Changing a nanobody's interface with ribosomal protein eL31

The target was archaeal eL31, a protein of the large ribosomal subunit. Its site combined a glutamate-rich N-terminal tail with nearby strands, loops and the start of a helix, where hydrophobic side chains lay among more glutamates.

Target sequence: MEETEDITEERTYTVPLAKAYLRPPNKRARRAITLLKQFFARHMKPEELIILPEVNEYIFERGMVKPPRKVKIRATKSLEGVVTLYLTY

Starting nanobody (VHH) sequence: QVQLVESGGGLVQAGGSLRLSCAASGSISSYYSRGWYRQAPGKQRELVATISSSGDINYADSVKGRFTISRDNAKNTVYLQMNSLKPEDTAVYYCRHRNIGRYTILSYWGQGTQVTVSS

The two are predicted to dock like this:
Amino acid sequence: MEETEDITEERTYTVPLAKAYLRPPNKRARRAITLLKQFFARHMKPEELIILPEVNEYIFERGMVKPPRKVKIRATKSLEGVVTLYLTY
Amino acid sequence: QVQLVESGGGLVQAGGSLRLSCAASGSISSYYSRGWYRQAPGKQRELVATISSSGDINYADSVKGRFTISRDNAKNTVYLQMNSLKPEDTAVYYCRHRNIGRYTILSYWGQGTQVTVSS
Repeated sequence: MEETEDITEERTYTVPLAKAYLRPPNKRARRAITLLKQFFARHMKPEELIILPEVNEYIFERGMVKPPRKVKIRATKSLEGVVTLYLTY
Repeated sequence: QVQLVESGGGLVQAGGSLRLSCAASGSISSYYSRGWYRQAPGKQRELVATISSSGDINYADSVKGRFTISRDNAKNTVYLQMNSLKPEDTAVYYCRHRNIGRYTILSYWGQGTQVTVSS
């Protein structure tokens, strides 16, 4: 059975990722993903966090060594607590 | 419409293992999340584990370290490997698929699979 889930919150954040550069070069992009996850865990307290592929692609666009130092995210939260991250500019 | 085919449940002794499968067909979005929820008698349905189309994984705290979710994109199938099973894991496990759009989330449930862990 198909159900539509209601979106109850929608917020835009510019998420700082520059601290990823404190890690060794080959681990920076993965650290940037971790920083992104930590940011939304604190700010939106998801029951489930979904990062759309466009966000991952942006962070890994220049390889493992040169993630972006910030990312602008449109984040939605559903009634059931699902937080979904969309890339925005 | 999305159709979900669940398999892999059953009866197992405490400490044992089971592997659940959830195959999806139909109108699968490029962006999705799929996984399992479970419901024990008299309790509310709770999240167990999910995996997204981008590979992001979420686990309930009660199953971390014991359960592993994975997917096979070629078969459009998600697997839940359940190890070190406890009587407390006894429940009906429901596959759930979410098609994720820019402004809508469409949700689909499987019929459920009984998992029973004997002491």

Numbering ran sequentially along each chain, not by an antibody scheme. At the start, the binder's CDR1 and CDR2 loops met the target from E48 to P53. Its CDR3 ran along the target's tail, and binder R96, R98 and R102 formed salt bridges with target glutamates. All structures and binding outcomes were computed, not measured, with a model scoring each interface. Each trial changed the running best, initially the starting nanobody.

Trial 1 changed Y to D at position 31, S to T at position 33 and S to I at position 52, giving a far poorer predicted binder. In CDR1, Y31 had rested against target L52 and P53, while binder S33 had hydrogen-bonded to target E48. S52 in CDR2 had only grazed target I50 and I51. The variant could not be placed reliably, and no single change could be blamed.

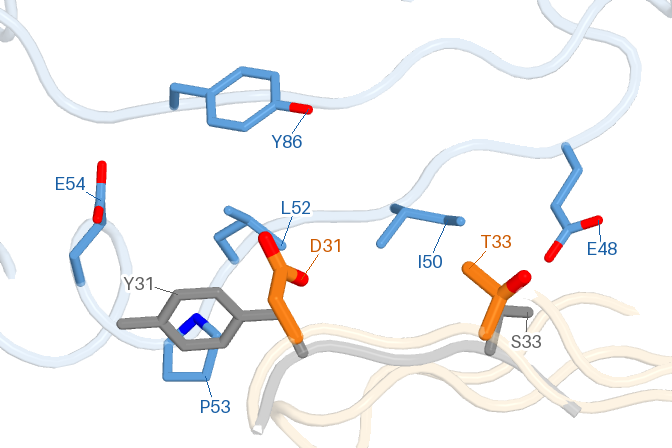
Y to D at position 31 and S to T at position 33, overlaid on the earlier pose near target E48, I50, L52 and P53, with old side chains gray, new ones orange and target residues blue. Here and below, any dashes link polar atoms that lie close in one sampled model; a bond that most other predictions lack is treated as absent in the text.

Trial 2 combined S to D at position 33, T to V at position 50 and G to K at position 101. It was far inferior by the score. Binder S33 and T50 had both hydrogen-bonded to target E48, and the backbone of binder G101 to target Y86. No dependable pose emerged. Replacing the hydroxyls beside a glutamate with a like charge and a nonpolar group was one plausible cause.

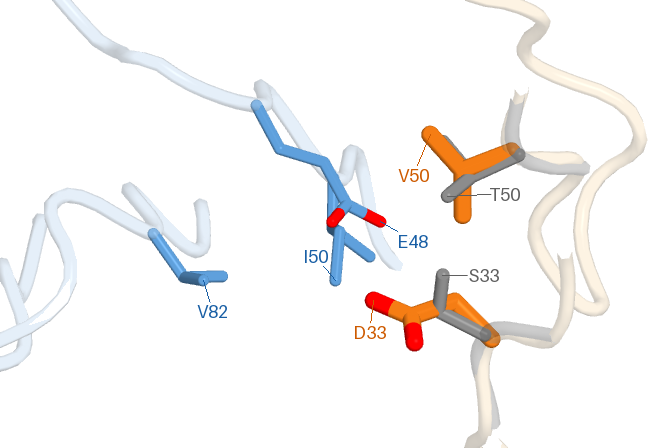
S to D at position 33 and T to V at position 50, overlaid on the earlier pose near target E48, I50 and V82.

In trial 3, Y to D at position 31 and R to K at position 34 produced a much poorer predicted binder. Binder R34 had made no lasting target contact, and the variant's placement was uncertain. Aspartate at position 31, which traded a packing ring for negative charge near an acidic surface, was again a suspect, though it was not tested alone.

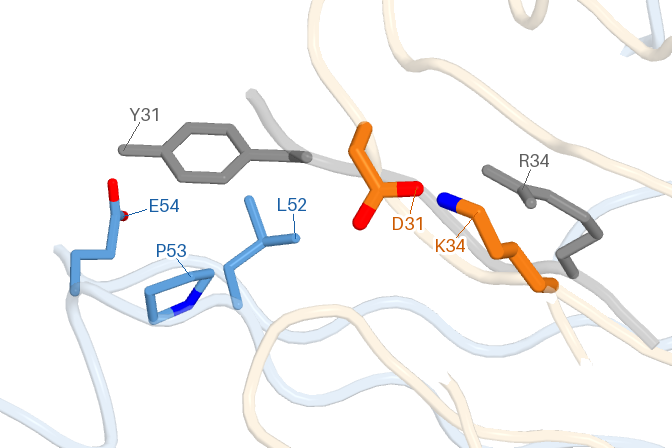
Y to D at position 31 and R to K at position 34, overlaid on the earlier pose near target L52, P53 and E54.

Trial 4 changed Y to R at position 108 and scored about level with the running best. This CDR3 tyrosine had lain against target E2. Arginine touched target M1 as well but formed no salt bridge, and elsewhere some packing on target I50 and I51 was lost. The change was not kept.

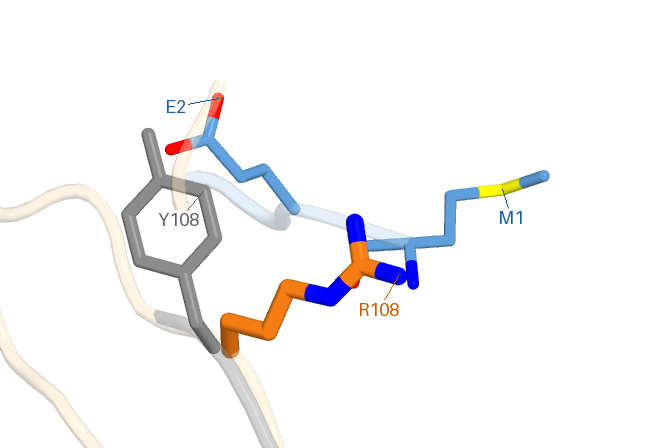
Y to R at position 108, beside target M1 and E2.

Trial 5 changed G to R at position 101, S to R at position 107 and Y to G at position 108. The result was a far poorer predicted binder. Binder G101 and S107 had made backbone hydrogen bonds to target Y86 and E3, respectively, and binder Y108 had covered target E2. Without a trustworthy pose the cause stayed unclear, but adding positive charge against this acidic site was not enough.

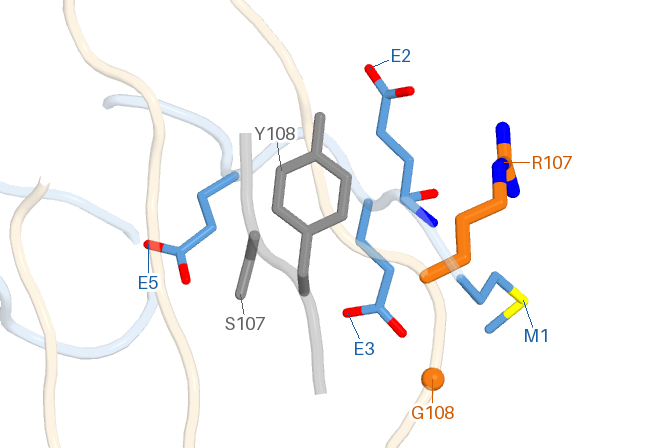
S to R at position 107 and Y to G at position 108, overlaid on the earlier pose near target M1, E2, E3 and E5.

Trial 6, L to T at position 106, left predicted binding essentially unchanged. The CDR3 leucine had touched target E2 and T4, whereas the smaller threonine reached only E2. The T4 contact therefore seemed to matter little. The starting design remained the running best.

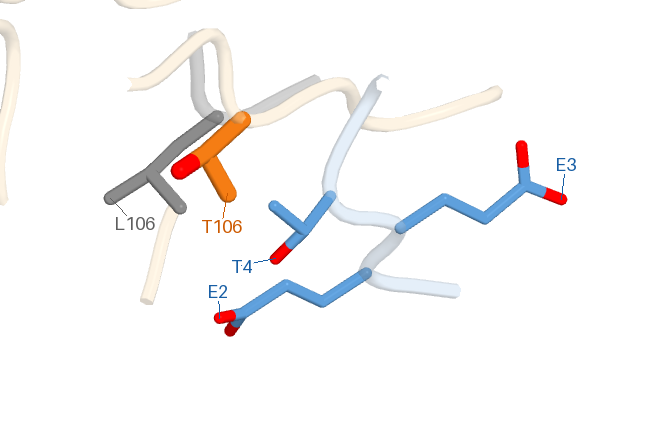
L to T at position 106, beside target E2, E3 and T4.

Trial 7 paired Y to W at position 31 with S to H at position 107 and was comparable by the score. The pose shifted, and binder W31 had no steady hold where tyrosine had met target L52 and P53. Binder H107 kept the backbone pairing with target E3 and added a hydrogen bond to target E5. New packing on target I50 and L79 may have helped offset lost hydrogen bonds to target E48. Neither change was retained.

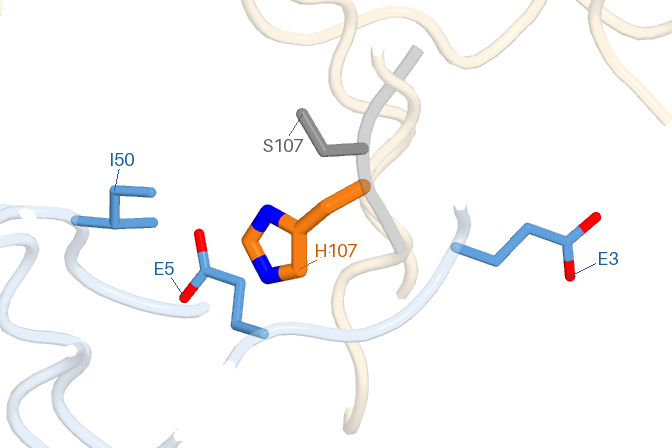
S to H at position 107, near target E3, E5 and I50.

Trial 8 changed Y to R at position 31 and Y to W at position 108, yielding a better predicted binder, and both were carried forward. Binder R31 touched target P53 but no longer L52, while the broader ring of binder W108 spanned target M1 and E2. The binder shifted, bringing its Y37 against target E80, its R98 against target V82 and its R102 into a salt bridge with target E57. Its S54 let go of target I51 and P53. The gain may have come from this new seating, but neither change could be credited alone.

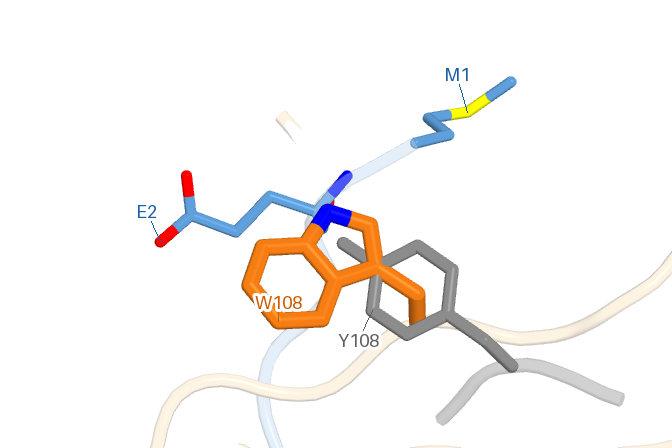
Y to W at position 108, beside target M1 and E2.

Trial 9, Y to S at position 103, was superior by the score and became the running best. In the shifted pose, this CDR3 tyrosine had leaned on target E54, and serine kept that contact. Its neighbors gained packing, binder I100 against target P53 and binder R102 against target E54 and E57. The smaller side chain probably let the loop settle closer to the helix.

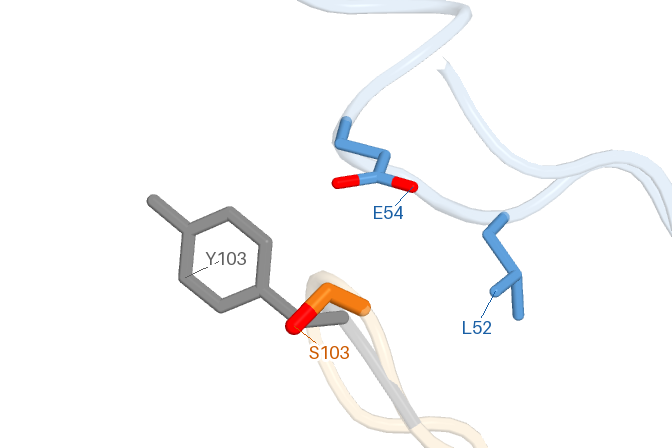
Y to S at position 103, near target L52 and E54.

Trial 10 brought together S to T at position 33, I to T at position 57 and T to N at position 104. This was a better predicted binder, and all three changes were kept. Binder T33 only brushed target E48 and I50, giving up serine's hydrogen bond to E48. Position 57 still had no stable contact, and position 104 still just grazed target L52. Elsewhere, binder L47 gained packing on target E48 and binder T50 a hydrogen bond to it, suggesting an indirect benefit that could not be assigned to one change.

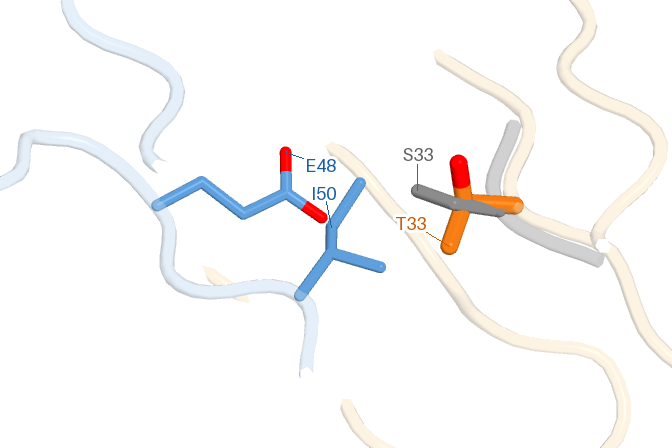
S to T at position 33, near target E48 and I50.

In trial 11, N to D at position 58 made a far poorer predicted binder. The CDR2 asparagine had hydrogen-bonded to the backbone of target E47, which aspartate scarcely reached. Binder L47 also lost its packing on target E48, and binder T50 its hydrogen bond there. Despite its similar shape, aspartate lacked the amide's hydrogen bond donor and was probably repelled by both glutamates.

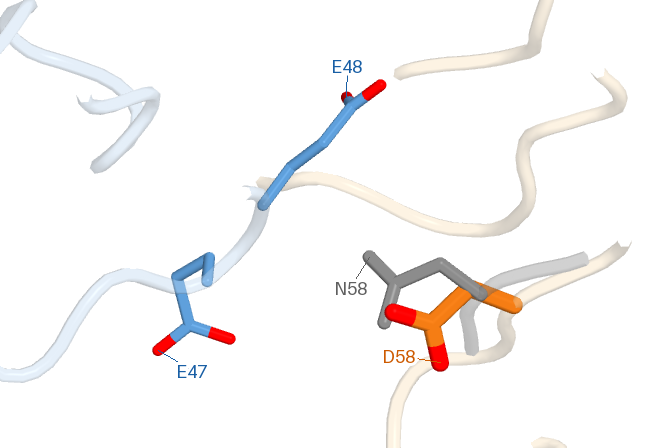
N to D at position 58, near target E47 and E48.

Trial 12 changed S to W at position 103 and was greatly inferior by the score. Serine had sat against target E54, but tryptophan lay on target R74 in a shifted pose. Binder R31 gained a salt bridge to target E54, while binder Y37 lost its packing on target E80 and V82. The bulky ring apparently did not fit the previous seating.

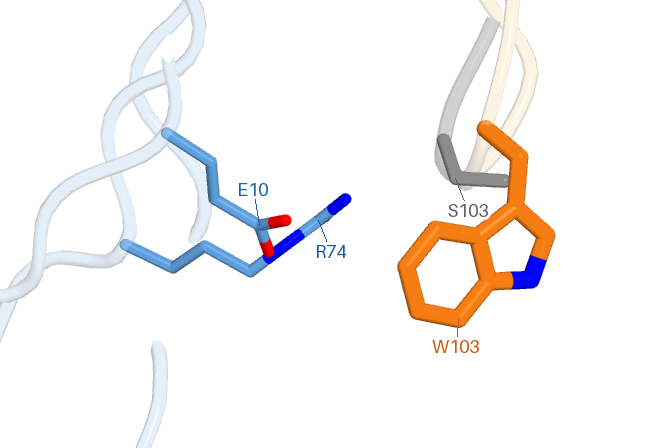
S to W at position 103, with the old binder overlaid on the new pose near target E10 and R74.

With I to P at position 100, trial 13 gave a much poorer predicted binder. The isoleucine had rested on target P53, and no reliable pose was found for the variant. Proline, with its restricted backbone and missing amide hydrogen, may have distorted CDR3 as well as removing the branched side chain.

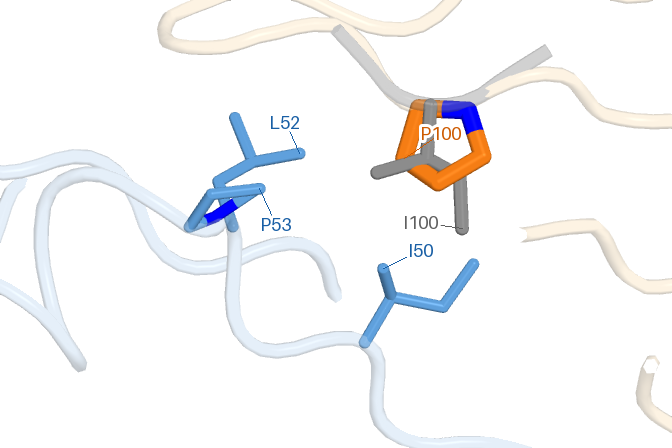
I to P at position 100, near target I50, L52 and P53.

Trial 14 changed S to Q at position 54 and L to K at position 106, and the score hardly moved. Position 54 made no persistent contact with either side chain. Lysine lay against target E2, which leucine had by then only skimmed, but it formed no salt bridge. The trial 10 design stayed the running best.

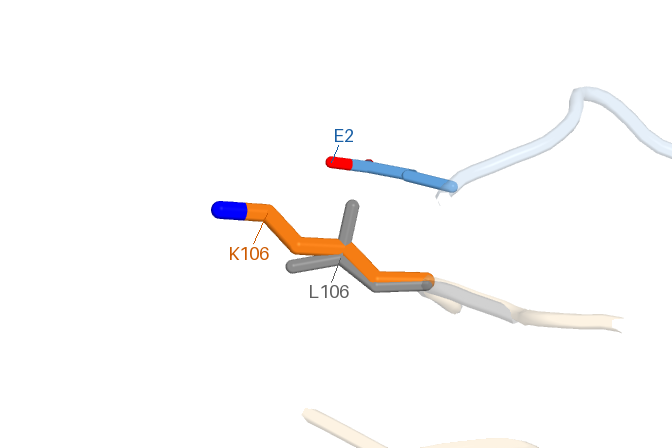
L to K at position 106, beside target E2.

Trial 15 combined S to H at position 103 with S to N at position 107 and proved far inferior by the score. Binder H103 added a hydrogen bond to target E54. Binder N107 kept the backbone pairing with target E3 and the hydrogen bond to target E5, but lost serine's additional bond to the E3 backbone. With other contacts gained, including a salt bridge from binder R96 to target E80, the contacts did not explain so large a drop.

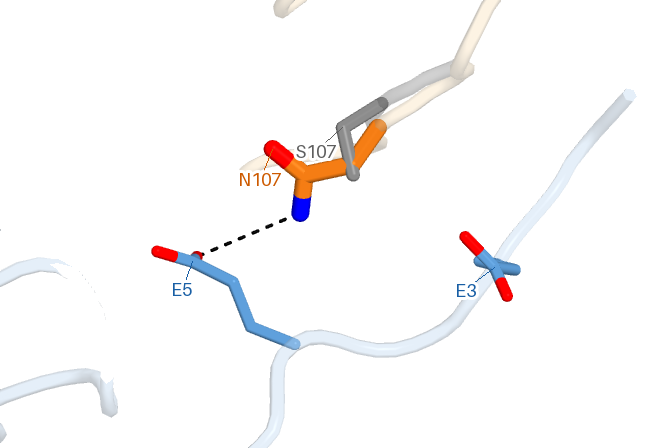
S to N at position 107, beside target E3 and E5.

Trial 16 made the S to Q change at position 54 alone, giving an about equally good predicted binder that was not adopted. Neither residue held on to the target, and binder R31 lost its contact with target P53 at no evident cost. This CDR2 position seemed peripheral in the current pose.

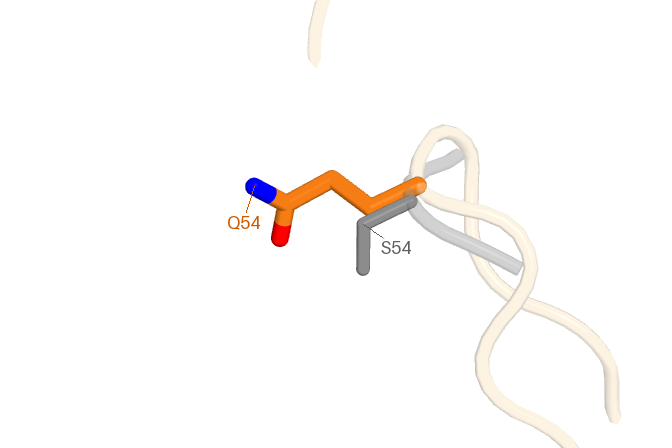
S to Q at position 54, with no target residue near enough to draw.

Trial 17 changed G to R at position 101, S to D at position 103 and N to Y at position 104. The variant was a far poorer predicted binder. These positions had sat by target L52, P53 and E54. In a shifted pose, the backbone of binder R101 bonded to target Y86, binder D103 formed a salt bridge with target R74, and binder Y104 touched target T4. As in trial 12, binder Y37 left target E80 and V82, so the new contacts may have come at the price of a more favorable seating.

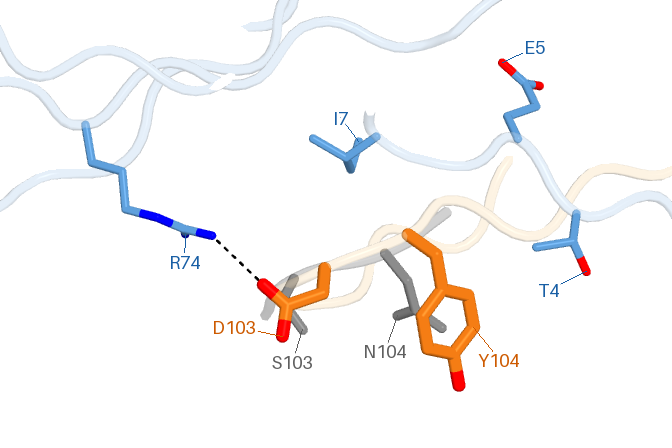
S to D at position 103 and N to Y at position 104, with the old binder overlaid on the new pose near target T4, E5, I7 and R74.

Trial 18, S to G at position 103, was much inferior by the score. Glycine replaced serine's packing on target E54 with a backbone hydrogen bond, but binder R102 lost its own backbone pairing with E54 and its packing on target E57. Small size was thus not sufficient here, perhaps because glycine left the loop too flexible.

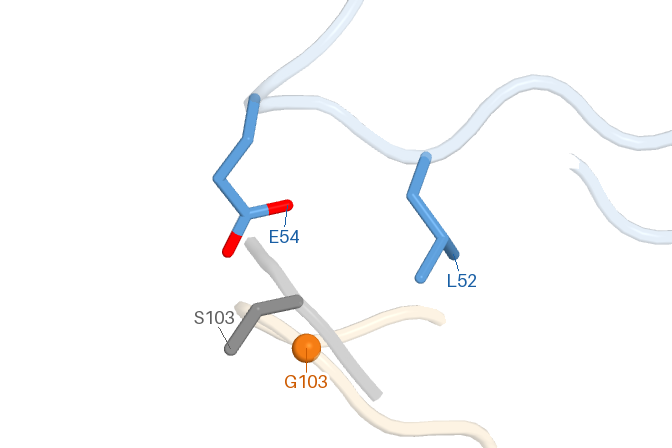
S to G at position 103, near target L52 and E54.

The overall best was the trial 10 design, a far better predicted binder than the start, with an interface modelled at moderate confidence. It carried Y to R at position 31, S to T at position 33, I to T at position 57, Y to S at position 103, T to N at position 104 and Y to W at position 108.

Final sequence: QVQLVESGGGLVQAGGSLRLSCAASGSISSRYTRGWYRQAPGKQRELVATISSSGDTNYADSVKGRFTISRDNAKNTVYLQMNSLKPEDTAVYYCRHRNIGRSNILSWWGQGTQVTVSS

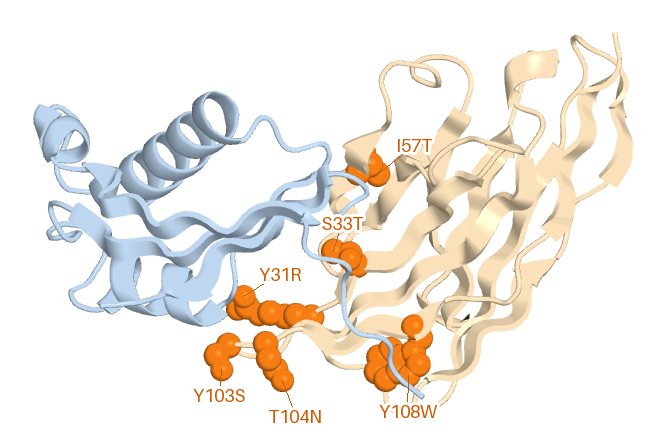
The whole final complex, with the target pale blue, the binder pale orange and the side chains that differ from the start as orange spheres.

The predictions favored a binder whose CDR3 held both the acidic tail and the start of the helix. Binder arginines 96 and 98 paired with target E5, and arginine 102 with target E57. Hydrophobic binder I100 covered target P53, and binder I105 covered target I50, L52 and T84. Along the tail, binder S107 and W109 hydrogen-bonded to target E3, while a broad aromatic at position 108 lay over target M1 and E2. In CDR2, neutral hydrogen bond donors at positions 50 and 58 suited target E48 and the backbone of E47, and binder framework residues Y37, Q44, R45 and L47 added packing. Many of these positions were never varied, so their roles rested on the modelled contacts alone.

The clearest predicted preference was for serine at position 103, over tyrosine, tryptophan or glycine. The predictions also argued against aspartate at position 58, proline at position 100 and, less certainly, acidic residues at positions 31 and 33. Positions 54 and 106 tolerated the changes tried. Throughout, a new hydrogen bond or salt bridge at the changed residue was a poor guide to predicted binding unless the rest of the interface was weighed with it.